How can a small helical protein cover a surface where greasy side chains lie right beside charges and hydroxyl groups? It has to bury the hydrocarbon without stranding polar groups away from water. That is the problem posed by this site on a bacterial GYD domain-containing protein.

Target sequence: MATFVLTINWTDQGIRAVKDAPKRSAAAKELAKKFGVELKEVYLTSGAHDILVIAEAPLGDHVTKFALAIGSQGNVRTSTSRAWPEAEWTKLISELP

Starting minibinder, 76 residues: SNEGGWEGPPTPRQRRVIRRTIADVEREIKGYEGLLRYLQRFPKPGPHSRELMAEAKREIKALANFKAELEDMLAN

Computed backbone of the complex, before any changes:
């Protein structure tokens, strides 16, 4: 299992129906399971993005397929990054010469 | 099983979403390729580095296959 970060921005459609965002988030968690993706943490954020998601999946293509599915609903635009928790990335760094 | 999600040719909105997804996939691939290139510079990689290089190779392959599927969706 690998960790991914999704940054999410609401589209104009998504903002107009923002009161549905909690319901959309609950539905997204269920949809993610069908792609083998677990949404571990979901944050409302200030600044450049509206939502930050911490997800787990076996491979990144699972997350990107999930992102296509939710993006196709027209409420959000997403971007995906592979992320390593501190315990993992510090082990990698300690191995470097 | 999922047949790729859409009946018939994609709509203009669906095409925009697919193109954005391709761009995201390309960025992810480039990230893994850069990481792989960086780690390959070390003559005796440790176990975590070897594991990460193996992951990067798997991810690049899986993402490239998905990109090809998306490109086919735009072509049809």
């Amino acid at each position: 299992m690998a960790t991914f970060v999704l940054t999410i921005n609401w589209t104009d459609q998504g903002i107009r129906a923002v009161k549905d965002a909690p319901k959309r988030s609950a539905a997204a968690k269920e949809l993610a399971k069908k792609f083998g993706v677990e949404l571990k943490e979901v944050y409302l954020t200030s600044g450049a993005h509206d939502i930050l998601v911490i997800a787990e999946a076996p491979l990144g293509d699972h997350v990107t397929k999930f992102a296509l599915a939710i993006g196709s609903q027209g409420n959000v635009r997403t971007s995906t990054s592979r992320a390593w928790p501190e315990a993992e990335w510090t082990k990698l760094i300690s191995e470097l010469p | 099983s999922n047949e790729g999600g859409w009946e018939g040719p994609p709509t203009p909105r669906q095409r925009r979403v697919i193109r954005r997804t391709i761009a995201d996939v390309e960025r992810e691939i480039k990230g893994y390729e850069g990481l792989l290139r960086y780690l390959q510079r070390f003559p005796k990689p440790g176990p975590h580095s070897r594991e990460l290089m193996a992951e990067a190779k798997r991810e690049i392959k899986a993402l490239a296959n998905f990109k090809a599927e998306l490109e086919d969706m735009l072509a049809n």

All structures and binding outcomes here are computed predictions, and none comes from an assay. Each mutant is made from, and compared with, the working design, meaning the best binder so far.

## Ala62 to Lys

Ala62, in the binder's second helix, rests against target Asp61. What happens with lysine here?

Prediction: The edit destabilizes the modelled complex. Lysine reaches target Leu59 but forms no salt bridge with Asp61. Binder Glu59 gains a backbone hydrogen bond to that aspartate yet sits near its like charge, and binder Val25 leaves target Thr64, which may explain the cost.

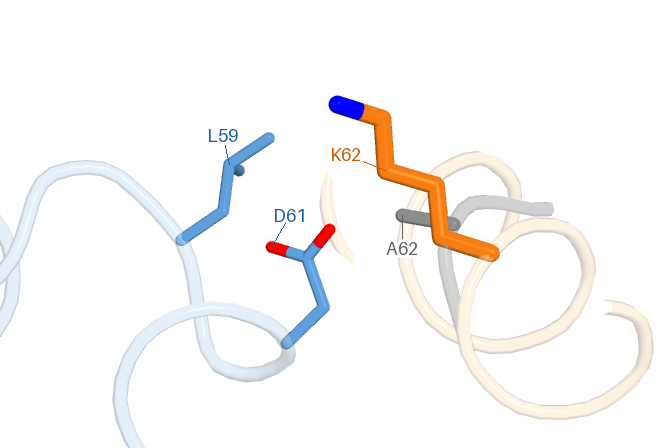
Ala62 to Lys beside target Leu59 and Asp61, with the old side chain gray, the new one orange and target residues blue. Here and below, any dashes link polar atoms that lie close in one sampled model; some don't hold up in repeat predictions, and the text doesn't count them.

## Trp6 to Tyr

The binder's loop residue Trp6 lies against target Ser72. How does a smaller aromatic ring fare?

Prediction: Computed stability is about the same, so Trp6 stays. Tyrosine finds no lasting partner, suggesting that the original contact contributes little.

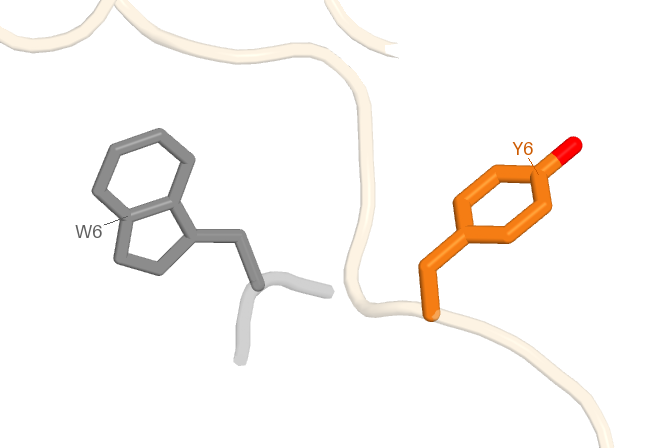
Trp6 to Tyr, with the old binder overlaid on the new pose and no target residue near enough to draw.

## Val25 to Ile

Val25, in the binder's first helix, touches target Thr64. What does one more carbon do?

Prediction: Isoleucine is predicted to stabilize the complex and joins the working design. It meets the same threonine, probably filling the space beside it more fully.

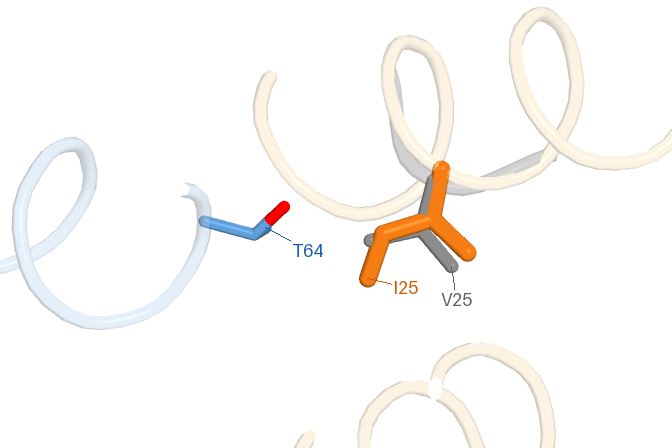
Val25 to Ile beside target Thr64.

## Arg27 to Glu

Arg27, on the same helix, only grazes target Ser79. Does reversing its charge matter?

Prediction: The reversal is expected to destabilize the complex and is dropped. Glutamate makes no steady contact, though losing so faint a touch hardly explains the result.

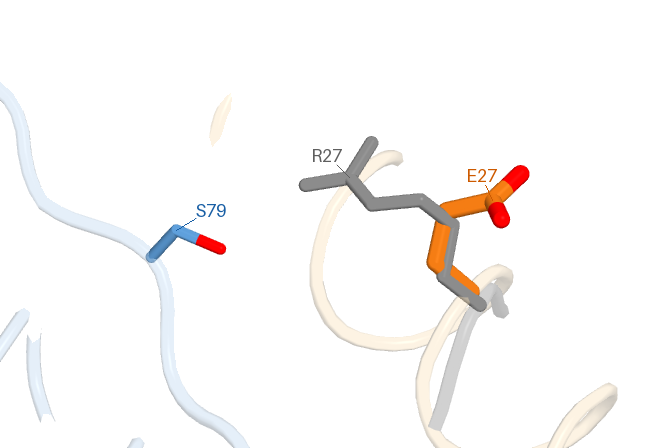
Arg27 to Glu near target Ser79.

## Ile25 to Leu

Binder Ile25 sits against target Thr64. What if its branch moves one carbon outward?

Prediction: Leucine stabilizes the modelled complex and is carried forward. It keeps the Thr64 contact, while binder Leu63 now meets target Gly60. Its shape may let both helices settle more snugly.

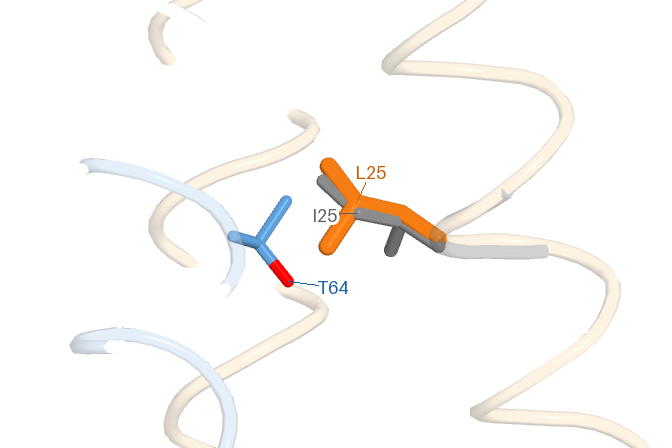
Ile25 to Leu beside target Thr64.

## Phe66 to Asp

Phe66, in the second binder helix, covers target Thr64 and Lys65. How does a carboxylate do beside that lysine?

Prediction: Aspartate is predicted to destabilize the complex severely, so Phe66 remains. No reliable bound arrangement emerges. A short, charged group presumably cannot replace the ring's broad packing surface and is costly to pull out of water.

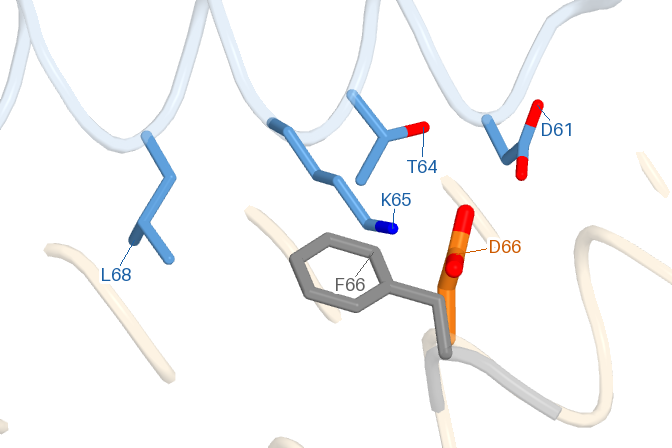
Phe66 to Asp with target Asp61, Thr64, Lys65 and Leu68.

## Gly46 to His

Gly46, in the loop between the binder's helices, brushes target Glu95. What comes of adding a side chain?

Prediction: Histidine destabilizes the computed complex and is set aside. It leans on Glu95, but binder Phe42 loses target Leu96, and binder His48 loses its backbone hydrogen bond to Glu95. The loop may need glycine's conformational freedom.

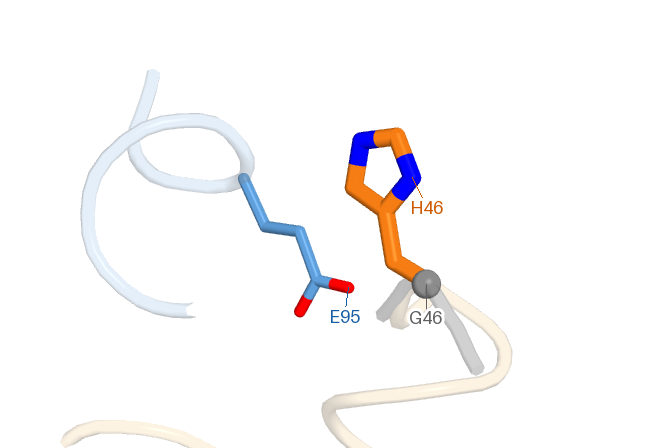
Gly46 to His beside target Glu95.

## Thr21 to Leu

Thr21, in the first binder helix, contacts target Leu68. How does a larger, greasier residue compare?

Prediction: Modelled stability holds about level, and Thr21 stays. Leucine spans target Thr64, Ala67 and Leu68, and new contacts appear elsewhere, but binder Glu28 loses its hydrogen bond to Thr64. Gains and losses may cancel.

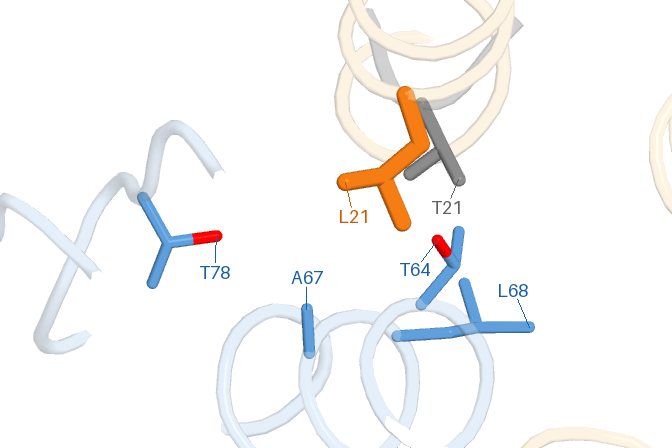
Thr21 to Leu among target Thr64, Ala67, Leu68 and Thr78.

## Arg27 to Met

Binder Arg27 skims target Ser79. What about a long side chain with no charge?

Prediction: Methionine is predicted to destabilize the complex and is not kept. It has no steady partner, although binder His48 gains a hydrogen bond to target Glu95. With glutamate also unfavorable, the positive charge may matter, but the contacts do not show why.

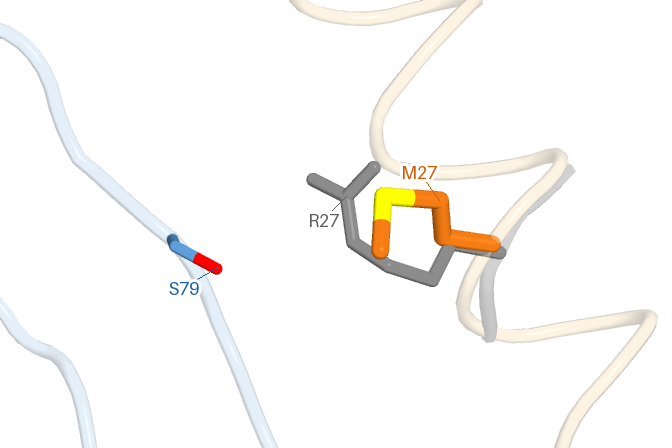
Arg27 to Met near target Ser79.

## Leu25 to Thr

Binder Leu25 presses against target Thr64. How does a second threonine suit that spot?

Prediction: The modelled complex is strongly destabilized, and leucine stays. Thr25 scarcely reaches Thr64, and binder Leu63 loses target Gly60. A short, polar side chain probably leaves this space underfilled.

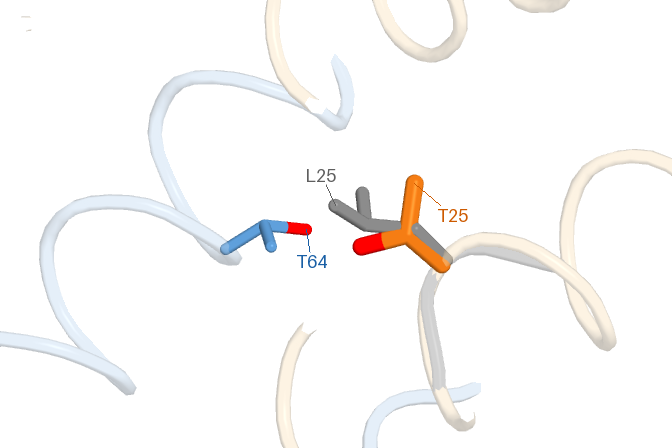
Leu25 to Thr beside target Thr64.

## Leu25 to Val and Phe66 to Ser

Both binder residues touch target Thr64, and Phe66 also meets Lys65. What follows when they shrink together?

Prediction: The pair is expected to destabilize the complex, so neither is kept. Valine still contacts Thr64, while serine only grazes target Asp61. Binder Leu63 loses its packing and Glu28 its hydrogen bond, though binder Asp24 gains hydrogen bonds. Reduced nonpolar bulk is a likely cause, but serine's share is uncertain, since valine already ranks below leucine.

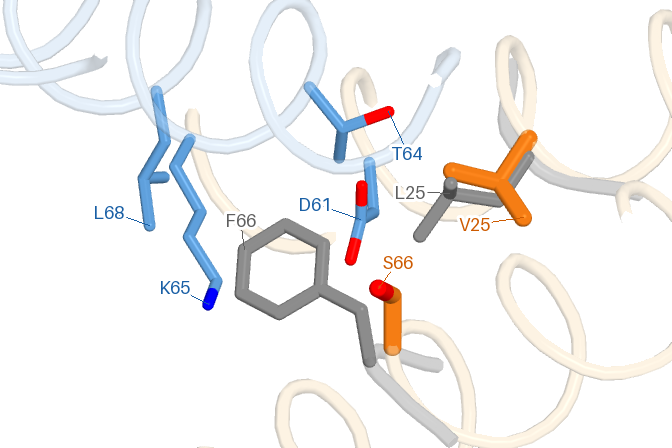
Leu25 to Val and Phe66 to Ser with target Asp61, Thr64, Lys65 and Leu68.

## Ser49 to His

Ser49, in the second binder helix, hydrogen bonds to target Glu95 through both backbone and side chain. What does histidine change?

Prediction: Computed stability barely moves, leaving serine in place. Histidine keeps the backbone bond, touches target Leu92, Glu95 and Leu96, and bonds to the Leu92 backbone. This may simply repay the loss of serine's side-chain bond.

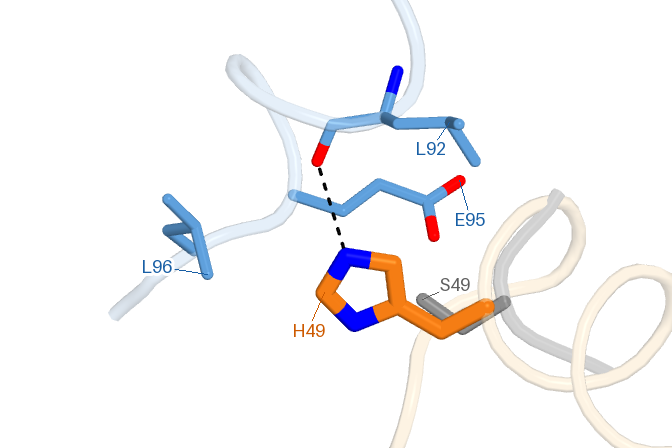
Ser49 to His with target Leu92, Glu95 and Leu96.

## Ala62 to Val

Binder Ala62 abuts target Asp61. Does modest, uncharged bulk make a difference?

Prediction: Valine is predicted to be roughly neutral, and alanine remains. It adds contact with target Leu59, as lysine does, so reaching that leucine seems to offer little by itself.

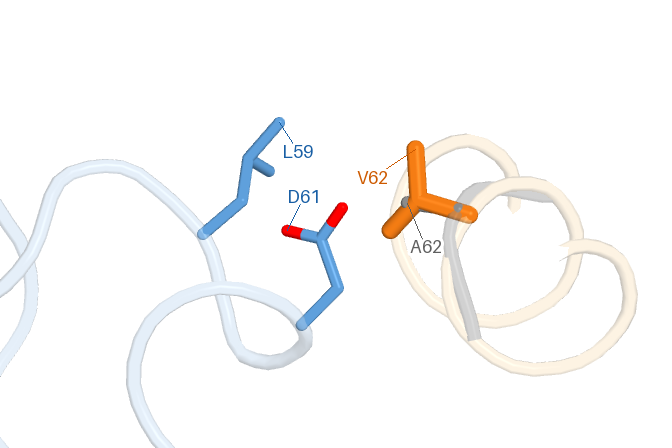
Ala62 to Val beside target Leu59 and Asp61.

## Arg20 to Glu

Arg20, in the first binder helix, lies against target Arg77, placing two positive charges together. What if one turns negative?

Prediction: The modelled complex is about as stable as before, so Arg20 stays. Glutamate forms a salt bridge with Arg77, but binder Arg16 now sits near that same charge. This repulsion, or competition from water, could offset the bridge.

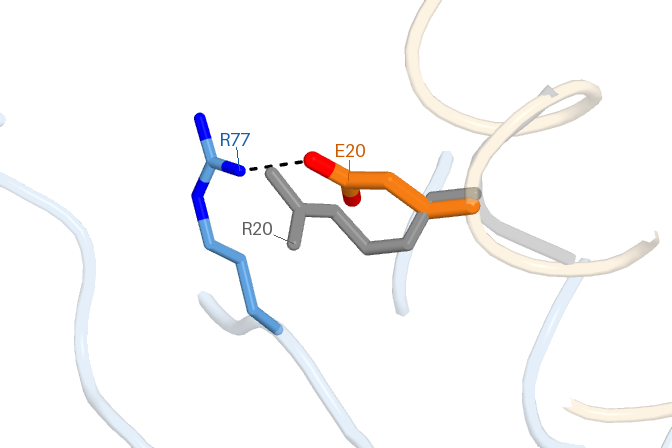
Arg20 to Glu beside target Arg77.

## Glu28 to Gln

Glu28, also in the first helix, hydrogen bonds to target Thr64 and rests on Thr80. How does a neutral amide compare?

Prediction: Glutamine is expected to stabilize the complex and enters the working design. Both contacts persist, and binder Asp24 gains hydrogen bonds to target Ser79 and the Thr80 backbone. Those bonds also appear in mutants that bring no benefit, so the likelier reason is that an amide costs less to bury than a charge.

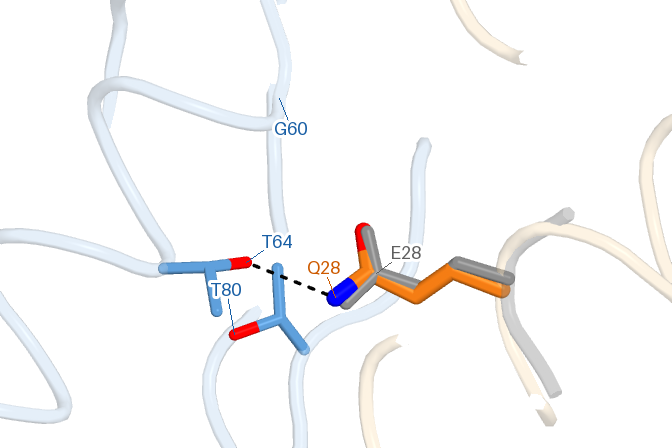
Glu28 to Gln with target Gly60, Thr64 and Thr80.

## Gly4 to Phe and Ser49 to Ile

Gly4, in the binder's opening loop, has no steady partner, while Ser49 hydrogen bonds to target Glu95. What do two hydrophobic replacements do?

Prediction: Together they are predicted to stabilize the complex, and both are kept. Phe4 nestles against target Phe35, Lys65 and Leu68, its backbone bonding to Ser72. Ile49 touches target Leu92 and Glu95 and retains the backbone bond.

Elsewhere, binder Leu70 reaches target Leu68, binder Leu35 leaves target Trp84, and binder His48 trades contact with target Leu92 for a hydrogen bond to Glu95. Extra nonpolar burial plausibly drives the gain, but neither edit can be credited alone.

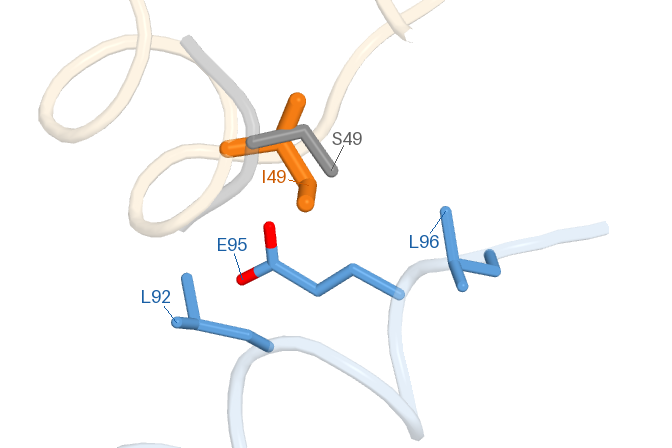
Ser49 to Ile with target Leu92, Glu95 and Leu96.

## What this target wants

The last mutant is the best overall, with predicted binding far better than the start. It carries Gly4 to Phe, Val25 to Leu, Glu28 to Gln and Ser49 to Ile.

Final sequence: SNEFGWEGPPTPRQRRVIRRTIADLERQIKGYEGLLRYLQRFPKPGPHIRELMAEAKREIKALANFKAELEDMLAN

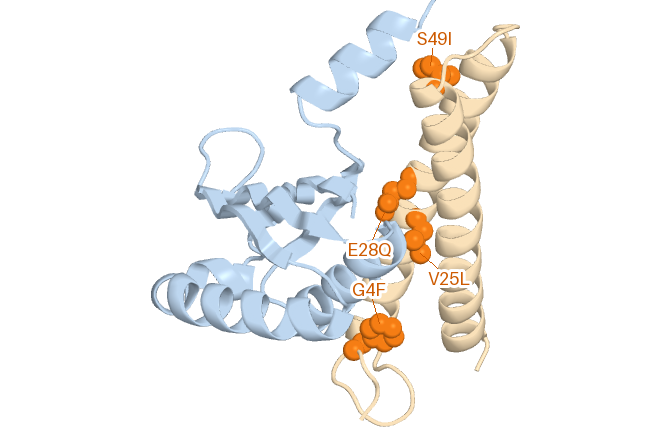
The whole final complex, with the target pale blue, the binder pale orange and side chains that differ from the start as orange spheres.

The predictions favor close, uncharged packing around target Thr64. On the binder, that means leucine at 25, ahead of isoleucine and then valine, phenylalanine at 66, and glutamine as a neutral hydrogen-bond partner at 28. They also favor binder Phe4 and Ile49 as a pair, covering nonpolar patches around target Leu68 and Leu92.

The models prefer keeping binder Gly46 and Arg27, although both barely contact the target. They disfavor lysine at 62 and, most strongly, threonine at 25 or aspartate at 66. Extra contacts at 21 or 62, or a salt bridge at 20, bring no clear predicted gain by themselves.